# Shaping a nanobody against a RelE/ParE family toxin

A tyrosine on a helix near the end of the target's chain offers a binder both an aromatic ring to lean against and a backbone to hydrogen bond with. The target is a type II toxin-antitoxin system RelE/ParE family toxin from Robertmurraya, and the binder is a nanobody of 114 residues. All structures and binding outcomes here are computed predictions, not laboratory measurements.

Target sequence: MEKILKQTEKKNKHLYSELIKKRQEIVNDPLIGTKLKGDLKEFRSLDFKFKGHELRICYAYYQEDNHVVFLYAGTRENFYDEVKRYVNR

Starting nanobody: DVQLQESGGGLVQAGGSLRLSCAASGSIFSFISMGWWRQAPGKEREFVARIVLRRFTNLADSVKGRFTISIDSAENTLALQMNRLKPEDTAVYYCFASNGGSYWGQGTQVTVSS

The two are predicted to dock like this:
Amino acid sequence: MEKILKQTEKKNKHLYSELIKKRQEIVNDPLIGTKLKGDLKEFRSLDFKFKGHELRICYAYYQEDNHVVFLYAGTRENFYDEVKRYVNR
Amino acid sequence: DVQLQESGGGLVQAGGSLRLSCAASGSIFSFISMGWWRQAPGKEREFVARIVLRRFTNLADSVKGRFTISIDSAENTLALQMNRLKPEDTAVYYCFASNGGSYWGQGTQVTVSS
């Protein structure tokens, strides 16, 4: 178990670097993500694959002042549960 | 109907501080985002600060390090702490909130004299 957690930490360092790169991509082009629907309609998501994992970054883009707010990065499976926690709390 | 009411504006000397408050008629937890915009005479409205999901903040570059946006859950208010005020901060300050629809307050005047 410790070995798997340690490998995950190393994988998370590479994942972390990729997430930073994707966040910069979003900052450079905030409309790249798809607008979400329903109670999440203020948000966009950018979906991408990294080493066989399907990942999402959820963010809000405020066009009038050209600001991006990053809310979530993680797997598609956990995405709605985590984002809805913020919306519903 | 959602109503937003600003308070705490006034006249202050340059270098001084003011704290603006925005009260909502319903729970502020129902909003996705809240924030402050300002408009000086003869100028377009400009963004000042935003808080999203009661946690994630933006500030305009012109106010970073001087202004702080926060939520006061006990008072059910949004606050803007304004420090080291400059004459250029003189404007009407508007509270904003969003949860699908957009809601604006009527504004409160902030005047910073040199």
């Amino acid at each position: 178990m410790e070995k798997i957690l340690k490998q995950t930490e190393k994988k998370n360092k590479h994942l972390y670097s990729e997430l930073i790169k994707k966040r910069q991509e979003i900052v450079n082009d905030p409309l790249i993500g798809t607008k979400l629907k329903g109670d999440l309609k203020e948000f966009r998501s950018l979906d991408f694959k990294f080493k066989g994992h399907e990942l999402r970054i959820c963010y809000a883009y405020y066009q009038e002042d050209n600001h991006v707010v990053f809310l979530y990065a993680g797997t598609r499976e956990n995405f709605y549960d985590e984002v809805k926690r913020y919306v519903n709390r | 109907d959602v109503q937003l009411q600003e308070s705490g504006g006034g006249l202050v000397q340059a270098g001084g501080s003011l704290r603006l408050s925005c009260a909502a008629s319903g729970s502020i937890f129902s909003f996705i985002s809240m924030g402050w915009w300002r408009q000086a005479p003869g100028k377009e409205r400009e963004f000042v600060a935003r808080i999203v999901l009661r946690r994630f903040t933006n500030l305009a570059d012109s106010v970073k390090g001087r202004f702080t946006i926060s939520i006061d859950s006990a008072e059910n208010t949004l606050a803007l702490q304004m420090n080291r005020l400059k004459p250029e901060d003189t404007a009407v300050y508007y509270c904003f909130a969003s949860n699908g629809g957009s809601y604006w307050g009527q504004g409160t005047q902030v005047t910073v004299s040199s």

Numbering runs sequentially along each chain, without an antibody numbering scheme. The tyrosine, Y86, belongs to a hydrophobic target surface with F43, Y62, V69, L71 and V87, bordered by polar residues including E42, D65, H67 and R89. The starting nanobody meets this site mostly through its CDR2 loop, with help from CDR1, CDR3 and the framework. Each variant is made from the template, the best design so far, and compared with it.

## I to M at position 32

Does I to M at position 32 reduce binding to the target? No, it increases predicted binding. In CDR1, I32 rests against the target's E42 and F43. Methionine keeps both and also reaches V87, probably because its unbranched chain extends farther. Elsewhere, binder V52 gains contact with target F43, and binder N58 with target V69. This variant becomes the template.

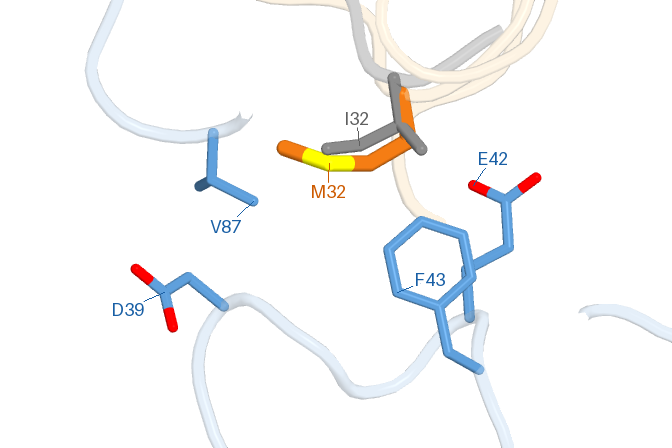
I to M at position 32, with the old side chain gray, the new one orange, and target D39, E42, F43 and V87 blue. These views use one predicted model apiece and draw its polar contacts as dashes; a bond that most other predictions lack is treated as absent in the text.

## F to V at position 56, S to E at position 102

Is binding impaired by F to V at position 56 with S to E at position 102? Not at all; it is predicted to be enhanced. In CDR2, F56 touches the target's L71 and Y86, whereas valine settles against the strand residues V69 and L71. Position 102, in CDR3, makes no lasting contact before or after. Valine may fit the strand better, though neither change is tested alone. Both carry forward.

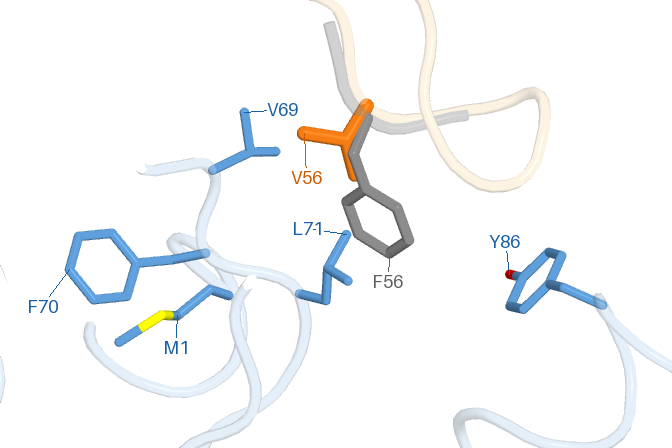
F to V at position 56, beside target V69, L71 and Y86.

## R to S at position 50, R to Y at position 55

Is a variant with R to S at position 50 and R to Y at position 55 likely to gain or lose affinity? It is predicted to lose a great deal. In the template's CDR2, R50 lies against target Y62 and forms a salt bridge with D65, while R55 touches Y86 and hydrogen bonds to the L71 backbone. The variant cannot be placed reliably on the target. Serine cannot replace the salt bridge, but either change could be responsible. Both are dropped.

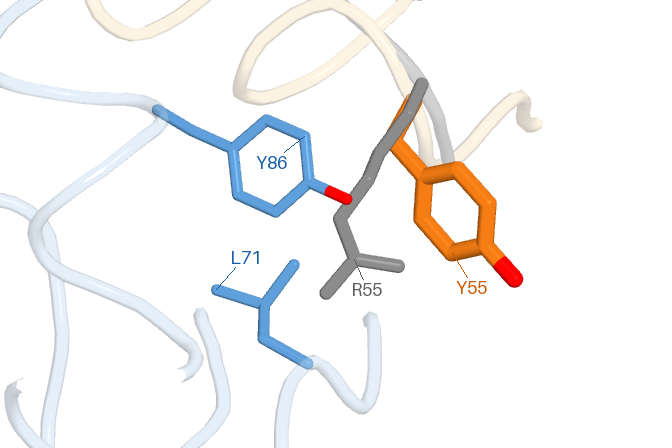
R to Y at position 55, laid onto the template's pose near target L71 and Y86.

## S to F at position 33, V to N at position 56

Would S to F at position 33 with V to N at position 56 make binding weaker or stronger? Much weaker, the prediction says. S33 in CDR1 hydrogen bonds to target E42, and V56 covers target V69 and L71. No dependable bound arrangement emerges for the variant. Phenylalanine may crowd a polar spot, and asparagine may suit the hydrophobic strand poorly. The template stays.

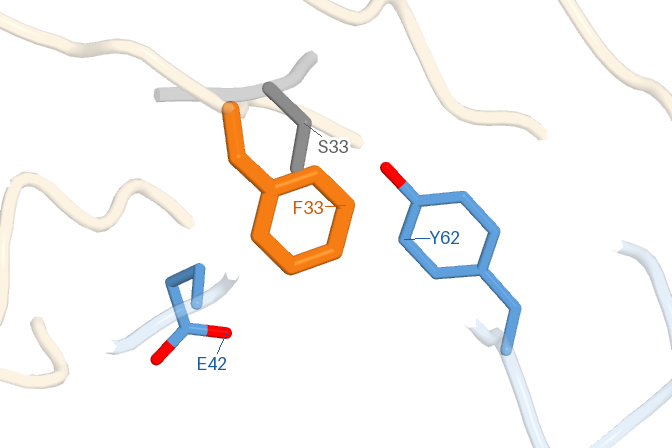
S to F at position 33, with target E42 and Y62.

## R to K at position 55

True or false: with R to K at position 55, the binder no longer binds as well as the template. True; it is predicted to bind less well. Lysine stays against target Y86 and adds V87, but loses the hydrogen bond to the L71 backbone. Binder R54 also loses its bond to the Y86 backbone. New contacts from M32 to target D39 and from G100 to target E42 apparently do not compensate. Positive charge alone seems insufficient here, and R55 stays.

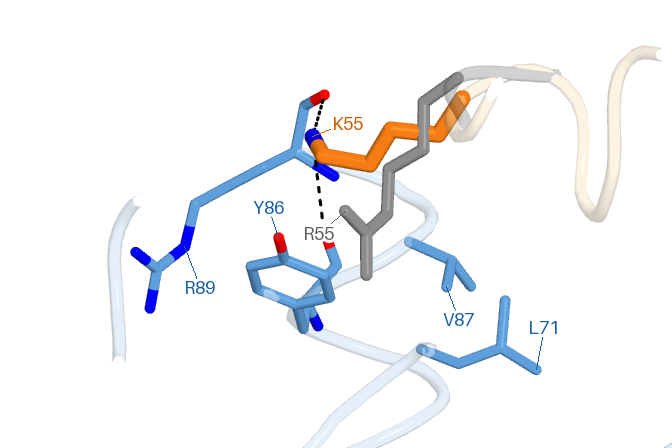
R to K at position 55, near target L71, Y86, V87 and R89.

## R to I at position 54

Does R to I at position 54 enhance binding? No, it sharply reduces predicted binding. R54, in CDR2, hydrogen bonds to the backbone of target Y86, which an isoleucine side chain cannot do. The variant's placement is uncertain, so the loss of this anchor is only a likely explanation. The change is dropped.

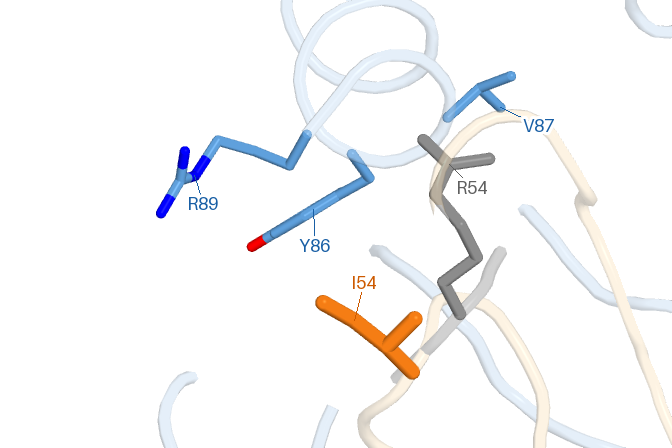
R to I at position 54, with target Y86, V87 and R89.

## V to I at position 56, N to L at position 58

Does V to I at position 56 with N to L at position 58 reduce binding? No, predicted binding roughly holds. I56 keeps target V69 but leaves L71, while L58, also in CDR2, meets H67 and V69 as asparagine does. Binder R54 and R55 gain bonds to the target backbone at V87 and Y86, respectively. Meanwhile, binder F29 loses target R89, and binder V52 loses F43 and L71. Gains and losses may cancel, and the template stays.

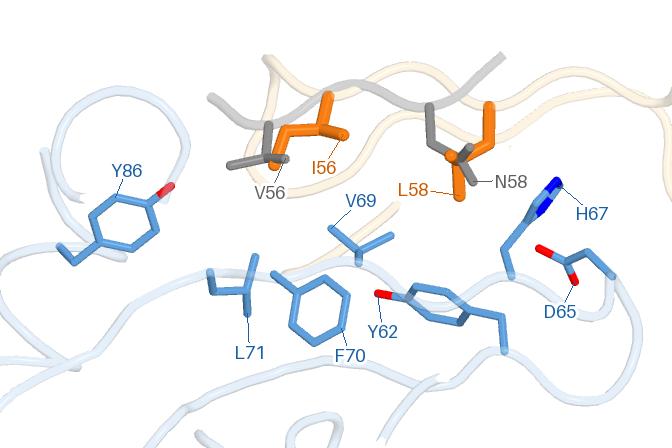
V to I at position 56 and N to L at position 58, beside target H67, V69 and L71.

## F to H at position 29, N to E at position 99

Is binding impaired by F to H at position 29 with N to E at position 99? Yes, severely, in the prediction. F29 in CDR1 leans on target R89, and N99 in CDR3 grazes target K41; neither replacement holds a contact. Binder R54 shifts its bond from the Y86 backbone to that of V87. These modest differences do not readily explain so large a loss. Neither change is kept.

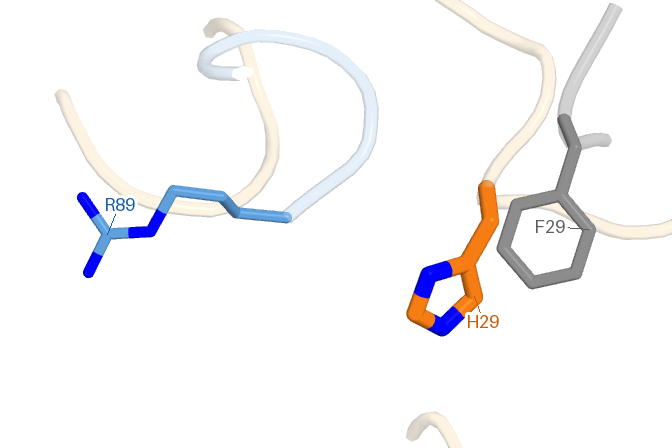
F to H at position 29, with target R89.

## F to S at position 29, R to L at position 54

Is affinity likely to rise or fall with F to S at position 29 and R to L at position 54? It is expected to fall steeply. Serine gives up the contact with target R89, and leucine the bond to the Y86 backbone. Binder R55 now lies near the like-charged R89. Binder M32 loses target V87, and S33 loses its bond to E42, although the G100 backbone gains one. The result echoes isoleucine at 54, but position 29 may contribute. The template stays.

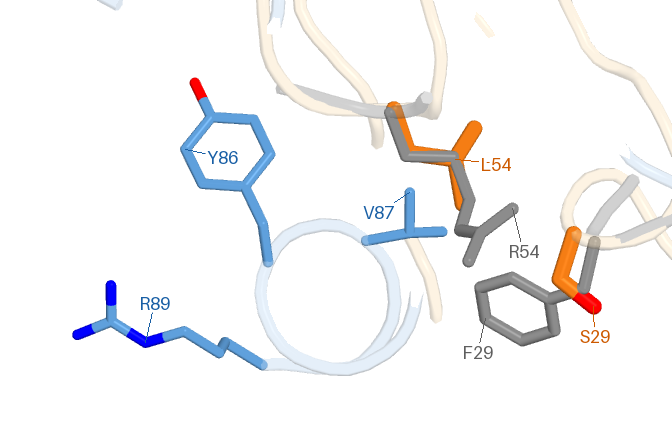
F to S at position 29 and R to L at position 54, with target Y86, V87 and R89.

## R to L at position 55

Would the variant with R to L at position 55 bind more weakly than the template, or more strongly? Far more weakly, by prediction. Leucine still touches target Y86 but cannot hydrogen bond to the L71 backbone through its side chain. Since lysine costs less, both charge and hydrogen bonding probably matter here. R55 is retained.

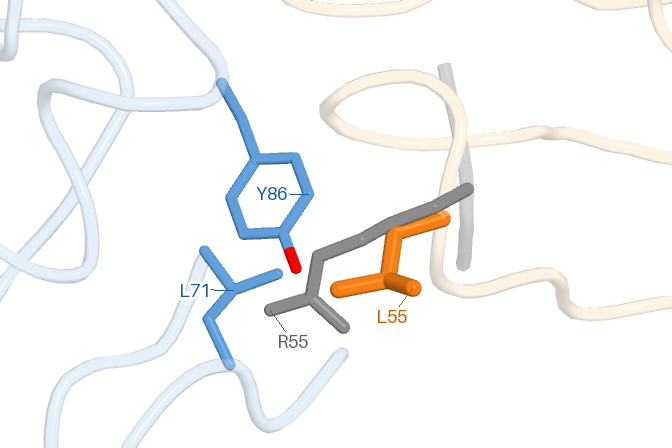
R to L at position 55, beside target L71 and Y86.

## T to I at position 57, N to F at position 58

True or false: with T to I at position 57 and N to F at position 58, the binder falls short of the template. False; it is now predicted to bind better. Position 57 in CDR2 has no persistent target contact either way. F58 keeps target H67 and V69, and its ring may cover them more fully. Binder S33 gains target Y62, R54 and R55 gain bonds to the V87 and Y86 backbones, F29 loses R89, and V52 loses F43 and L71.

Most of these shifts also occur in the neutral variant containing L58, so they alone hardly explain the gain. The ring or an indirect effect of I57 might. Both changes carry forward.

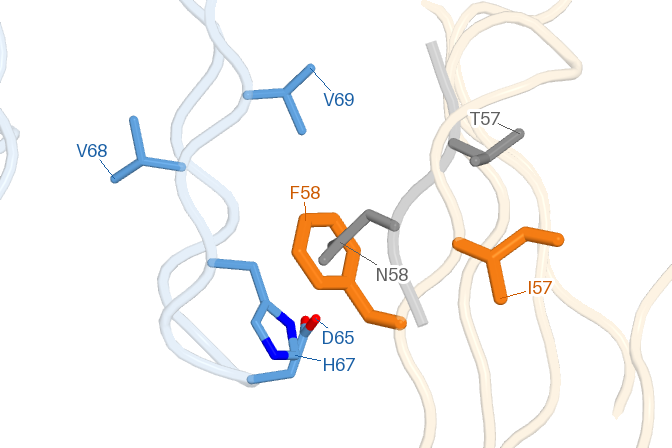
T to I at position 57 and N to F at position 58, near target D65, H67, V68 and V69.

## S to V at position 33, G to T at position 100

Does S to V at position 33 with G to T at position 100 enhance binding? No, it greatly reduces modelled binding. In the new template, S33 touches target Y62, and the backbone of G100 in CDR3 hydrogen bonds to target E42. The variant has no trustworthy placement. Both replacements branch close to the backbone, and either may need more room than is available. Both are dropped.

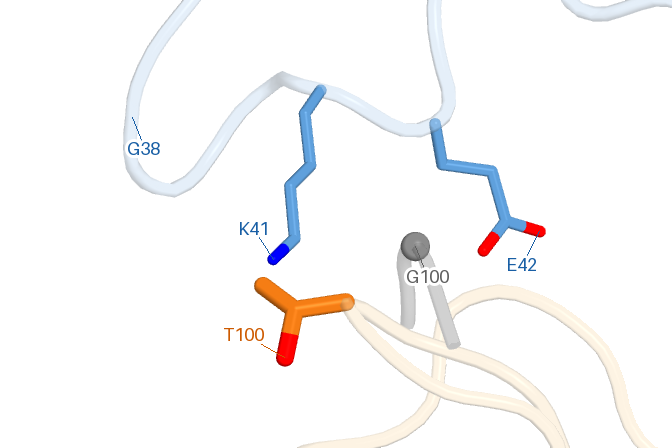
G to T at position 100, laid onto the template's pose near target G38, K41 and E42.

## R to F at position 54

Does R to F at position 54 reduce binding? Yes, predicted binding drops sharply. In this template, R54 hydrogen bonds to the target backbone at V87 and R89, while phenylalanine finds no stable contact. Arginine probably suits the exposed carbonyl oxygens at the helix end, which would explain why every hydrophobic replacement tried fares poorly. R54 stays.

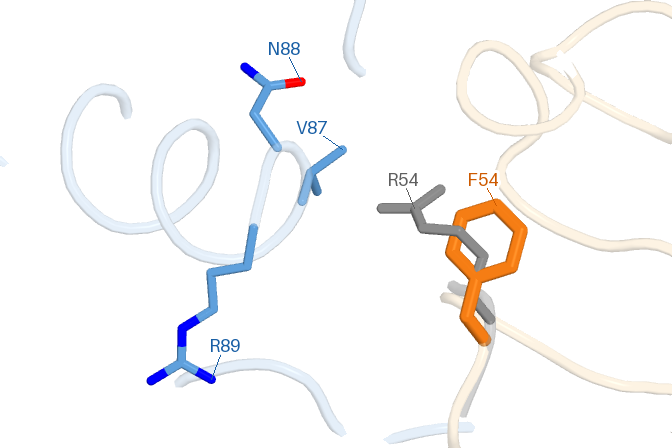
R to F at position 54, with target V87, N88 and R89.

## G to A at position 100, E to D at position 102

Is binding impaired by G to A at position 100 with E to D at position 102? Yes, the computed impairment is large. Alanine touches target D39 but loses the backbone bond to E42. D102 trades an unfavorable approach to target E64 for a salt bridge with K41. Binder R50 gains a salt bridge to E64, and S98 a hydrogen bond to K41, yet binder M32, S33 and W37 lose E42, Y62 and E64, respectively. The new charge pairs seem not to offset this rearrangement. The template stays.

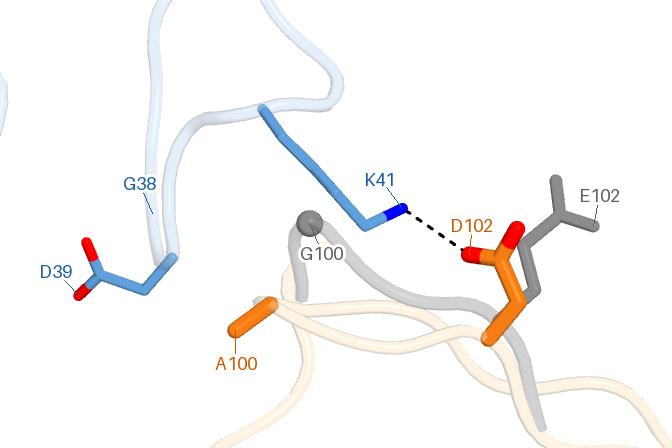
G to A at position 100 and E to D at position 102, with the old binder laid onto the new pose near target G38, D39 and K41.

## S to N at position 33, G to L at position 100

Is a variant with S to N at position 33 and G to L at position 100 likely to gain or lose affinity? A large loss is predicted. N33 preserves the contact with target Y62, while L100 only brushes G38 and D39. The binder backbone at both 99 and 100 loses its bonds to target E42. This suggests a displaced CDR3, without clearing N33. Neither change is kept.

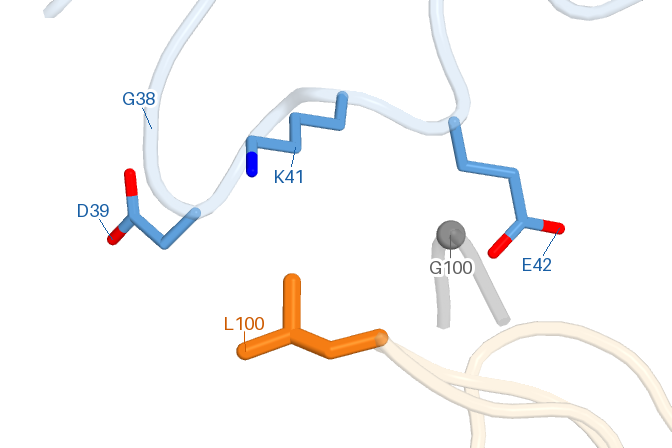
G to L at position 100, near target G38, D39, K41 and E42.

## G to K at position 100

Would G to K at position 100 make binding weaker or stronger? Weaker, according to the prediction. Lysine lies against target D39 and forms a salt bridge with it, but the backbone bond to E42 disappears. Glycine probably lets the loop approach E42 closely, and the salt bridge may repay only part of that loss. G100 stays.

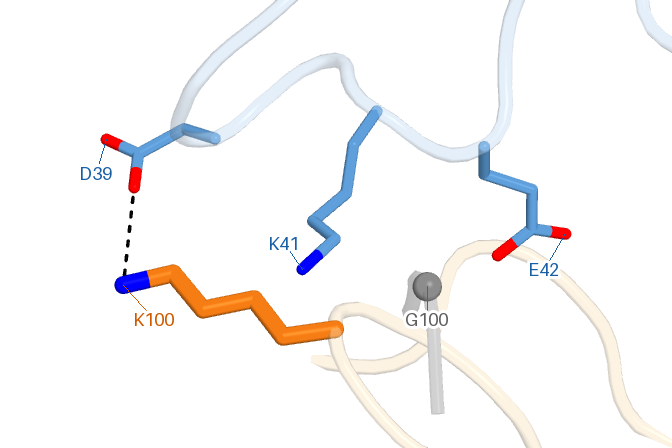
G to K at position 100, with target D39, K41 and E42.

## L to K at position 53

True or false: with L to K at position 53, the binder no longer binds as well as the template. True; it is predicted to bind far less well. L53 in CDR2 nestles among target L71, Y86 and V87. Where the variant sits is unclear, but burying a charge among these side chains is probably costly. The change is dropped.

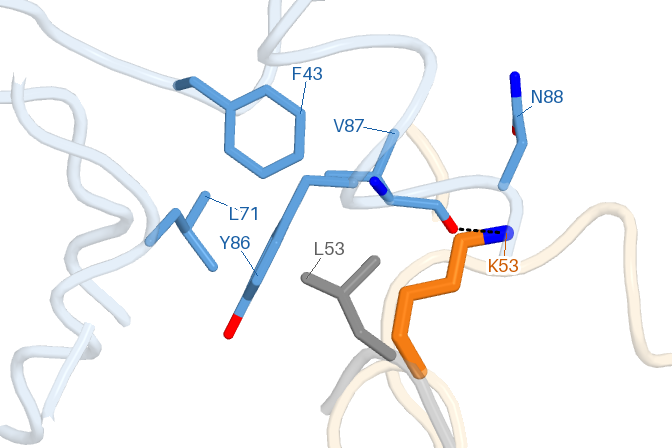
L to K at position 53, with target F43, L71, Y86 and V87.

## The resulting design

The best design carries I to M at position 32, F to V at 56, T to I at 57, N to F at 58 and S to E at 102. It is predicted to bind far better than the starting nanobody, and its interface is modelled with confidence.

Final sequence: DVQLQESGGGLVQAGGSLRLSCAASGSIFSFMSMGWWRQAPGKEREFVARIVLRRVIFLADSVKGRFTISIDSAENTLALQMNRLKPEDTAVYYCFASNGGEYWGQGTQVTVSS

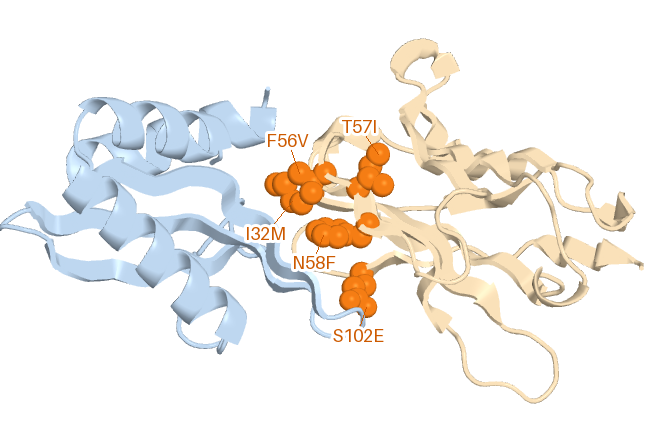
The whole final complex, with the target pale blue, the binder pale orange and side chains that differ from the start as orange spheres.

## What this target wants from a binder

The predictions favor a hydrophobic center: binder L53 against target L71, Y86 and V87, and M32 reaching F43 and V87. Along the strand, they favor a compact V56 on V69 and an aromatic F58 over H67 and V69, though each arrives with a partner change.

Around that center, they favor arginines at binder positions 54 and 55, bonded to the target backbone at the helix end, and glycine at 100, whose backbone bonds to target E42. A small S33 and the salt bridge from R50 to target D65 also look worth keeping, on the weaker evidence of paired changes.

They disfavor lysine at 53, hydrophobic replacements at 54 or 55, even the conservative lysine at 55, and added bulk at 100. In these predictions, a new salt bridge at the rim does not make up for a lost backbone hydrogen bond to the target's E42.